Q: What chemical problem does this site on the CENP-V/GFA domain-containing protein pose to a binder?

A: It mixes a groove lined with aromatic and other greasy side chains with acidic and basic residues close around it. A binder has to fill the first and pair its charges with the second. Everything said here about structure and binding is a model's computed prediction, not something observed.

Q: These are the two chains, each numbered from its first residue.
The target: MRRLTHYVAPCGSGSWAAAAISSRRFIKGSPTRGNAGPETSETLTMQNQHQGSCLCGAVTYQVCGALKAVTHCHCHKCQKGHGAAFASYASTPRANLEIRDQRSALKVYESSPGVLRQFCCHCGSSLFWQDTQGEYRQWISIAIATLDTPFAAPRQQHYCVAMKADWYAITDQFDQVQ
The starting binder, a 76-residue minibinder: NPEMEATQAKHDELRKRMVARLKAAAARLVAQGAPPPTTEAELMNVETDNEEEDEEVYLLMFQLMKMREHENDQQQ

Predicted complex (target, then binder):
Amino acid sequence: MRRLTHYVAPCGSGSWAAAAISSRRFIKGSPTRGNAGPETSETLTMQNQHQGSCLCGAVTYQVCGALKAVTHCHCHKCQKGHGAAFASYASTPRANLEIRDQRSALKVYESSPGVLRQFCCHCGSSLFWQDTQGEYRQWISIAIATLDTPFAAPRQQHYCVAMKADWYAITDQFDQVQ
Amino acid sequence: NPEMEATQAKHDELRKRMVARLKAAAARLVAQGAPPPTTEAELMNVETDNEEEDEEVYLLMFQLMKMREHENDQQQ
């Protein structure tokens, strides 16, 4: 039995104490808290925990924090980087993201100065997008199609729609930003 | 360059909106007993519990990061 799976490392510990106050109550304990199927008391914490992986499983990650909004980015780099009509990202403070990559499969492509696109070199899955040189370098964007846990996007928008693929039509009602 | 100035003005407007929402979120957490953020870096990492106001921060953050990538591409 892996003891470490019962005590997930605290994500977001780099944020100030408000986050620490919110996150402490869900350190999983003994099986007697299995009757703690009080889904109501765990619901807040489960919304603040997410897990994902690349296609082959060599890279896994955990988010201890919120994924509160999704942006569907239609820029050409996102189309090419994902081989898709658009890429769907959720941004979160980098401190909330823990990456496990024991086989060093996660590789980096710098698509613009300071802008890193991280992917699995074994299976090709695109996982993370990050601007490391701007004033927002403490944040990272996660390709949400690589999430393994259930995820209901609270808010969604389309971005860079001026570059949208000609062969794809947006049919939802989310806001569109050019 | 007027186009670059207009882009910078839009960036600054969006950043001001995002910072204002982060400050409001921090004030709510302080009212609940959290210590106030003492640096801008701490403010940018505030994790909030108000879904509607927080959603705007998360959308704006991606948009602001993307605007910088777009500007860098135009320099090439």
The first round has two substitutions, E47F and M67L. The binder's Glu47, in a loop, lightly touches the target's Gly65, Ala66 and Asn96. Met67, in helix 3, grazes Tyr159. What happens?

A: The pair is expected to help, so both changes are carried forward. Phe47 now rests on Pro93, while Leu67 still only grazes Tyr159. A ring probably suits a proline better than a charged side chain does, but the round doesn't separate the two changes.

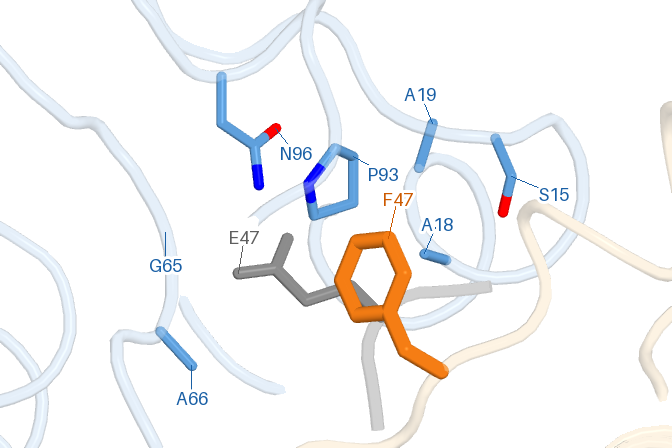
Close-up of E47F with the target's Ala66, Pro93 and Asn96; the old side chain is gray, the new one orange and the target's residues blue. These views use one predicted model apiece and draw its polar contacts as dashes; only those that persist from model to model count as bonds in the text.

Q: Next come L29A and F62W. Leu29, in helix 1, has no lasting target contact. Phe62, in helix 3, sits in the groove against Thr71, Cys73, Tyr89, Trp129 and Ser141. Does a larger ring fit?

A: Together these are expected to hurt, and the running best stays. Trp62 keeps all five contacts and adds Tyr159, though the binder's Lys66 loses Cys73. Ala29 still touches nothing. The contacts don't explain the result, and either change could be responsible.

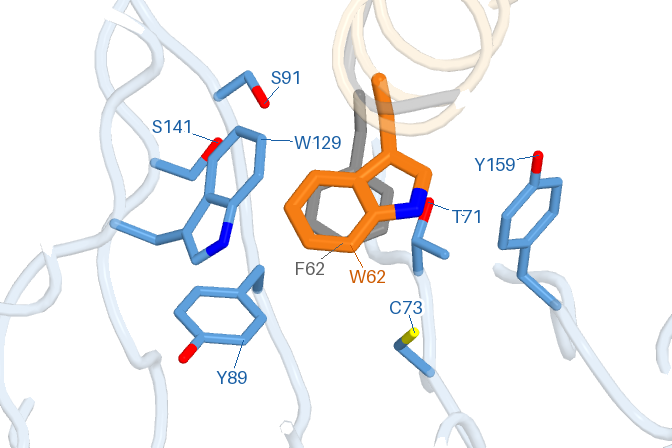
Close-up of F62W with the target's Thr71, Cys73, Tyr89, Trp129 and Tyr159.

Q: And N45T, M61F and F62I together? Asn45, in helix 2, lies against Gln138; Met61, in helix 3, covers Tyr136 and Trp139; Phe62 fills the groove as before.

A: The prediction is worse binding, so none is kept. Ile62 holds only Thr71 and Tyr89, Phe61 keeps both of its partners, and Thr45 has just a light touch on Gln138. The binder also shifts. A likely factor is that isoleucine, smaller and without a ring, fills less of an aromatic groove.

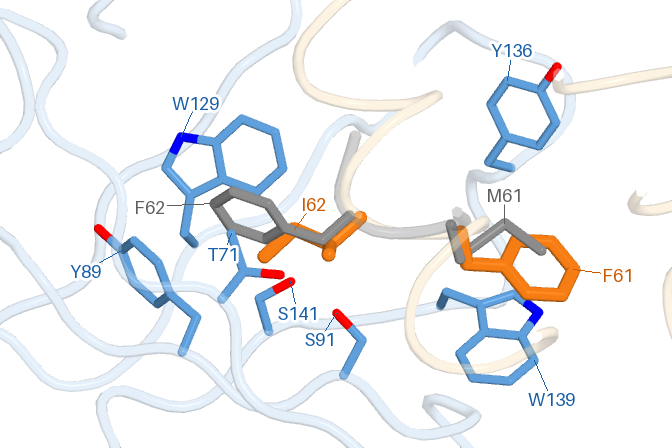
Close-up of F62I and M61F with the target's Thr71, Tyr89, Trp129, Tyr136 and Trp139.

Q: The next round pairs N45D with T48L. Asn45 still lies against Gln138, and Thr48, in the loop, has no lasting contact.

A: No real change is expected, and the running best stands. Leu48 gains Pro93 and Trp139, but Asp45 touches nothing steadily, Phe47 leaves Pro93, and His11 loses its hydrogen bond to Tyr136. The gains and losses may simply cancel.

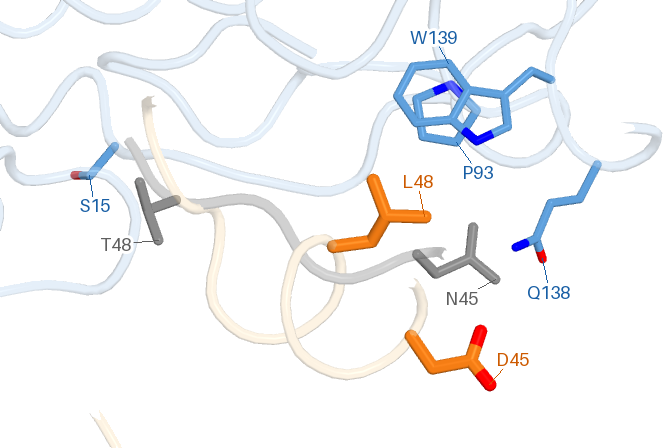
Close-up of N45D and T48L with the target's Pro93, Gln138 and Trp139.

Q: What about P36I and E69F? Pro36, in a loop, has no lasting contact; Glu69, late in helix 3, lies against Val115 and Trp129.

A: This round is expected to hurt badly, and it is dropped. Phe69 touches more of the target, adding Lys77, Ser111 and Ser112, yet His11, Arg15 and Phe47 lose contacts elsewhere. One plausible reason is that phenylalanine gives up a negative charge in a polar area near the basic Lys77 and Arg117. P36I may share the blame.

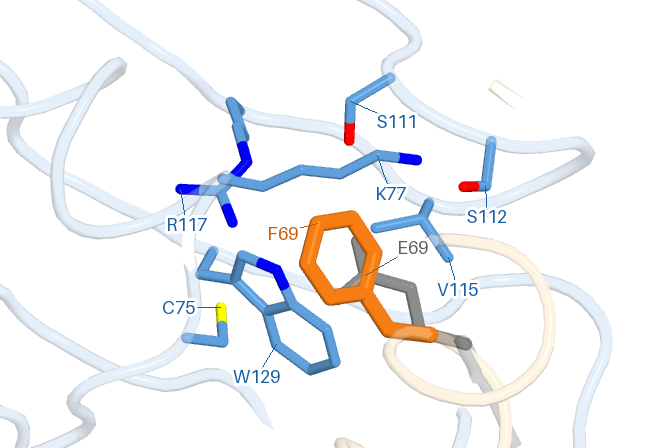
Close-up of E69F with the target's Lys77, Ser111, Ser112, Val115 and Trp129.

Q: Then M44Y and Y58P. Met44, in helix 2, touches Tyr136, and its backbone hydrogen-bonds to Trp139. Tyr58, near the start of helix 3, covers Ala66, Lys68 and Trp139.

A: The two are expected to help, and both join the running best. Tyr44 keeps those contacts and adds a hydrogen bond to Glu135. Pro58 meets Ser91 and Trp139, and Phe62 now reaches Tyr159. Tyrosine's hydroxyl can bond to an acid where methionine's side chain offers little, but the credit is shared.

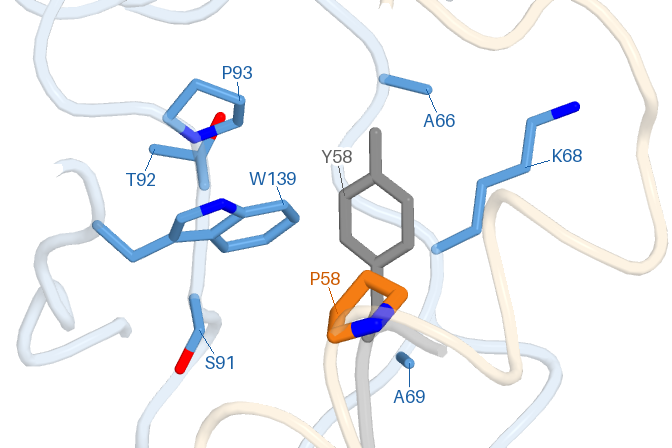
Close-up of Y58P with the target's Ala66, Lys68, Ser91 and Trp139.

Q: Does the acidic pair in helix 3 tolerate E55I with E56D? Glu55 lies against Arg155, and Glu56 forms a salt bridge with it.

A: These are expected to hurt, and the running best is unchanged. Asp56 keeps the salt bridge, and Ile55 touches Pro154 as well as Arg155. Perhaps isoleucine's lack of any polar group beside an arginine is the cost, though the round can't prove it.

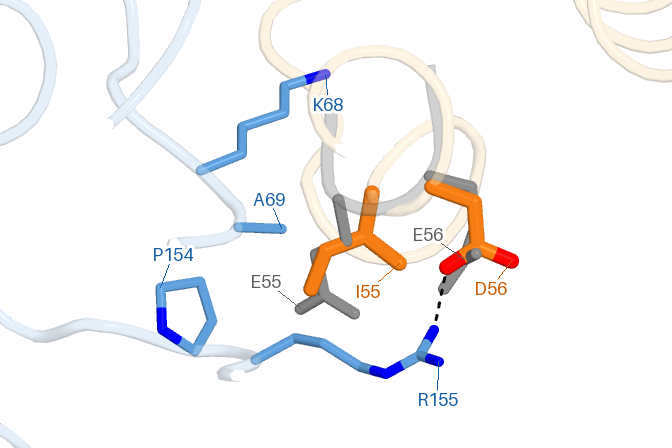
Close-up of E55I and E56D with the target's Lys68, Pro154 and Arg155.

Q: R15Y and R68P come next. Arg15, in helix 1, has a salt bridge with Glu135; Arg68, in helix 3, has one with Asp131 and also touches Gly134.

A: Binding is expected to be hurt severely, and neither is kept. The model settles on no trustworthy placement for this variant, so its new contacts can't be read. Both substitutions remove a positive charge facing an acid, which probably matters.

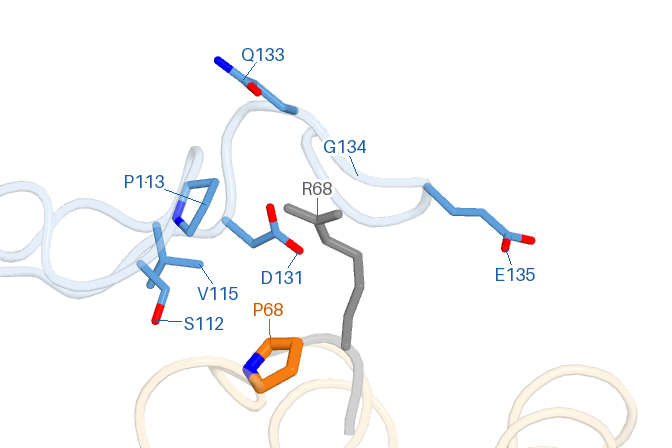
Close-up of R68P, the variant laid onto the earlier design's pose, with the target's Asp131, Gln133 and Gly134.

Q: The next round combines L22K, Q32A and F62W. Leu22 and Gln32, both in helix 1, have no lasting contact. Phe62 touches Thr71, Cys73, Tyr89, Trp129, Ser141 and Tyr159.

A: This set is expected to help, and all three changes are carried forward. Trp62 keeps every partner except Ser141. Lys22 comes near Lys68, a like charge, and Ala32 touches nothing. Elsewhere, Gln8 gains a hydrogen bond to Glu135 and Ala41 meets Pro93. Tryptophan's large ring can suit an aromatic groove, but F62W fell short alongside L29A, so its value seems to depend on its companions.

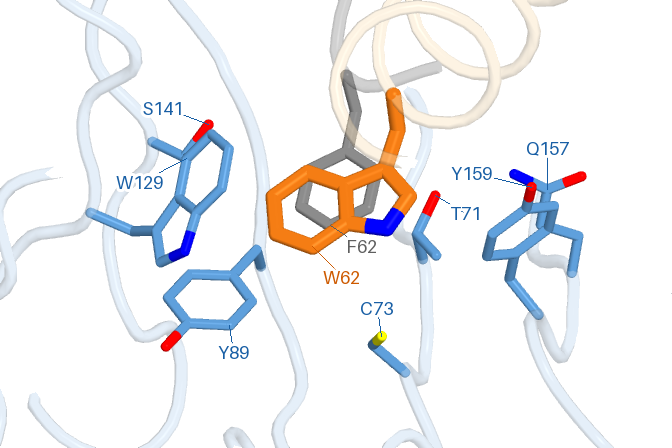
Close-up of F62W with the target's Thr71, Cys73, Tyr89, Trp129, Ser141 and Tyr159.

Q: In the loop, V46I and D49N are tried. Val46 touches Trp16; Asp49 has no lasting contact.

A: The forecast is a large loss, so both are set aside. Ile46 no longer holds Trp16, Asn49 gains nothing, and the binder shifts so that Gln8 and His11 lose Glu135 and Tyr136. The extra bulk of isoleucine may not fit, though D49N is not ruled out.

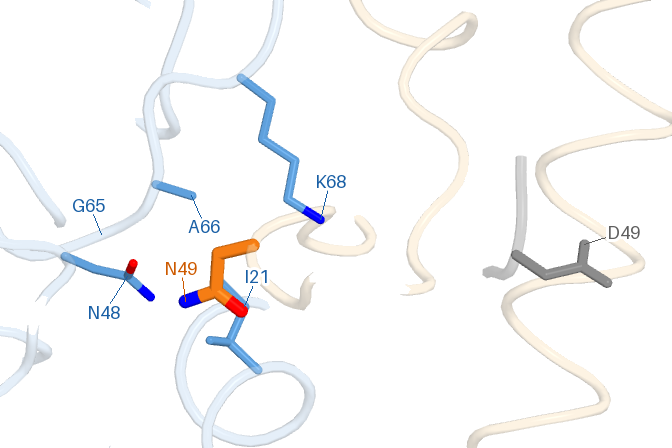
Close-up of D49N, the old binder laid onto the new pose, with the target's Asn48, Gly65, Ala66 and Lys68.

Q: How do Y44M and E55Q fare? Tyr44 now covers Ala66, Lys68, Pro93 and Trp139, and Glu55 lies against Lys68 and Arg155.

A: They are expected to make little difference, and the running best remains. Met44 keeps only Pro93 and Trp139. Gln55 hydrogen-bonds to the backbone of Ala69 and touches Pro154 and Arg155. Arg15 loses its salt bridge with Glu135. Glutamine's new polar contact may offset some of the losses.

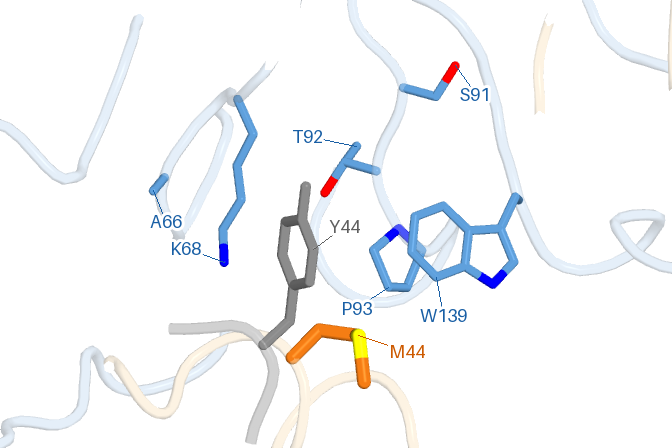
Close-up of Y44M with the target's Ala66, Lys68, Pro93 and Trp139.

Q: Now F47I and M61W. Phe47 lies against Asn48 and Lys68; Met61 touches Ser91, Tyr136 and Trp139.

A: Together they are expected to hurt a great deal, and neither is adopted. Ile47 touches only Met46, while Trp61 keeps all three partners. Leu59 loses its backbone hydrogen bond to Gln157. The smaller, ringless side chain at 47 probably covers less, but M61W may contribute.

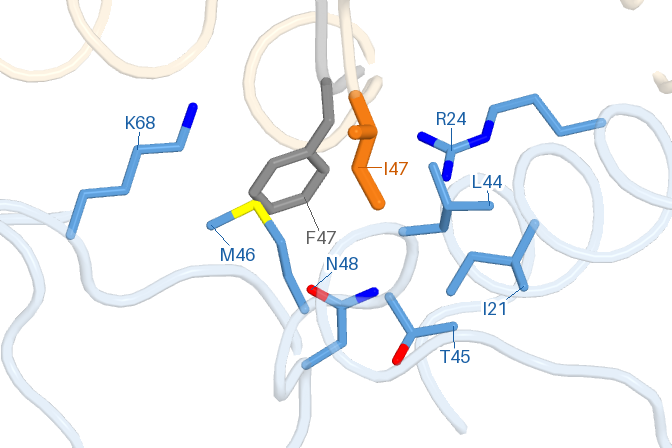
Close-up of F47I with the target's Met46, Asn48 and Lys68.

Q: Another three arrive at once: R15Y, Y44M and L59F. Arg15 pairs with Glu135 and touches Tyr136, Tyr44 has its four contacts, and Leu59, in helix 3, touches Ala69, Arg155 and Gln157, with a backbone hydrogen bond to Gln157.

A: The set is expected to hurt, so the running best holds. Tyr15 touches nothing steadily, Met44 keeps Pro93 and Trp139, and Phe59 adds Gln156 but loses the backbone bond. Losing Arg15's charge opposite Glu135 is a likely part of the cost, though L59F could matter too.

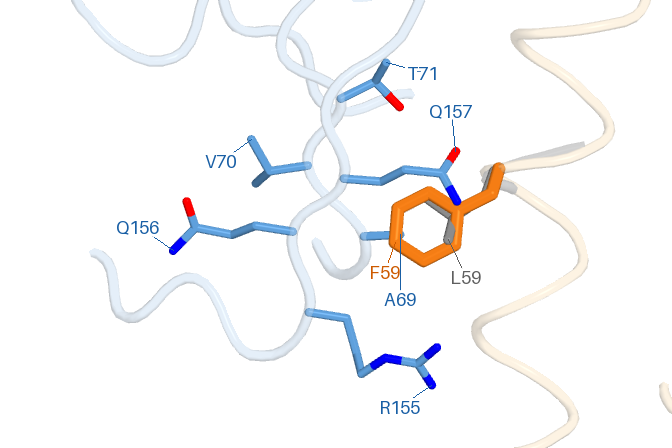
Close-up of L59F with the target's Ala69, Arg155, Gln156 and Gln157.

Q: What do L29K and A41F do? Leu29 has no lasting contact; Ala41, in helix 2, touches Pro93, and its backbone hydrogen-bonds to Asn96.

A: A heavy loss is expected, and both are discarded. Phe41 still touches Pro93 but the bond to Asn96 is gone, and Pro37 and Val46 leave Trp16. Lys29 touches nothing. A bulky ring may keep the backbone from coming close, with L29K's part unknown.

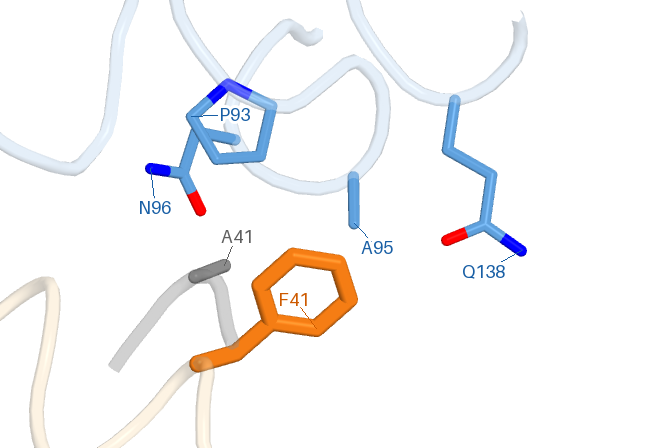
Close-up of A41F with the target's Pro93, Asn96 and Gln138.

Q: K22Q and M61Y follow. Lys22 sits near the like-charged Lys68, and Met61 covers Ser91, Tyr136 and Trp139.

A: Binding is expected to suffer greatly, and the running best stays. Gln22 gains a hydrogen bond to Tyr136, and Tyr61 keeps all three contacts, but Gln8 and His11 lose theirs to Glu135 and Tyr136. The contacts at the changed positions don't account for so large a drop.

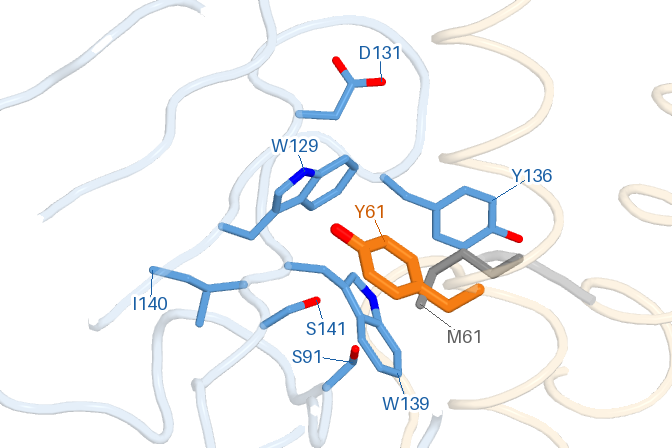
Close-up of M61Y with the target's Ser91, Tyr136 and Trp139.

Q: And K22L with N72D? Lys22 is still near Lys68, and Asn72, late in helix 3, lightly touches Pro113 and Gln133.

A: This too is expected to hurt strongly, and neither is kept. Leu22 touches nothing, Asp72 rests on Pro113, and Gln8 and His11 again lose their partners. Lysine at 22 may help hold helix 1 in place, but N72D clouds that reading.

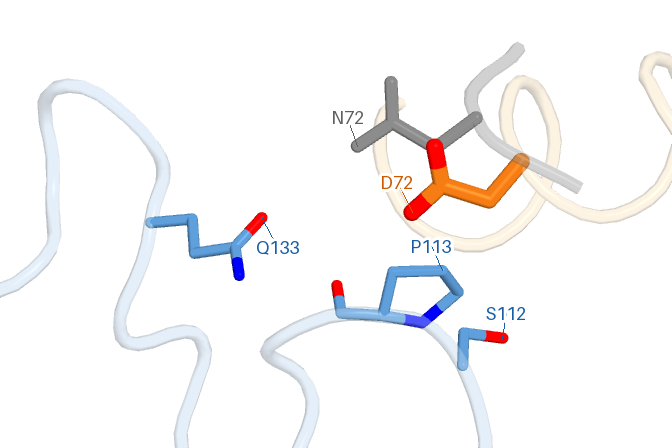
Close-up of N72D with the target's Ser112, Pro113 and Gln133.

Q: Which design is left as the best?

A: It is the one carrying E47F, M67L, M44Y, Y58P, L22K, Q32A and F62W, predicted to bind far better than the start.
The final binder: NPEMEATQAKHDELRKRMVARKKAAAARLVAAGAPPPTTEAELYNVFTDNEEEDEEVPLLMWQLMKLREHENDQQQ

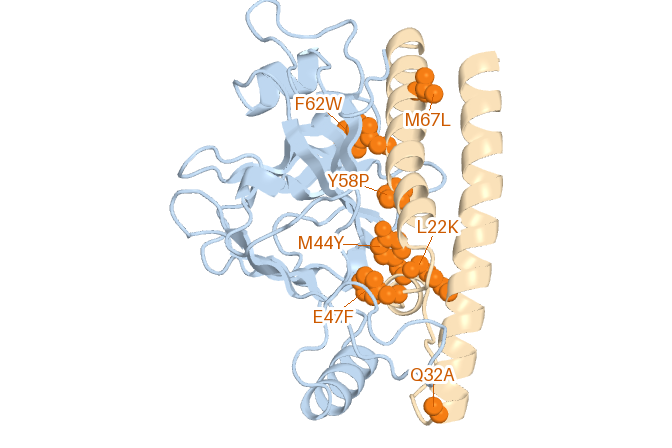
The whole final complex, with the target pale blue, the binder pale orange and the side chains that differ from the start as orange spheres.

Q: What, then, does this target want from a binder?

A: The predictions favor a large aromatic side chain at 62, in the groove formed by Thr71, Cys73, Tyr89, Trp129 and Tyr159. Phenylalanine and tryptophan both serve there, depending on the other changes, while isoleucine appears only in a losing set. Phenylalanine is also favored at 47.

Around the groove, charge should match charge. Keep arginine at 15 and 68, facing Glu135 and Asp131, and an acid at 56, facing Arg155. Position 55 seems to want a polar side chain, glutamate or glutamine. Glutamate looks the safer choice at 69.

Some places seem to reward restraint: alanine at 41, valine at 46, leucine at 59 and methionine at 61, where phenylalanine, tryptophan and tyrosine all appear in losing rounds despite keeping their contacts. Lysine at 22 is worth keeping, though its contacts don't show why. Tyrosine or methionine may do at 44.

Avoid trading charges for grease near charged partners, and don't judge a substitution by added contacts alone. Most of these lessons come from changes made together, so they are leanings, not proofs.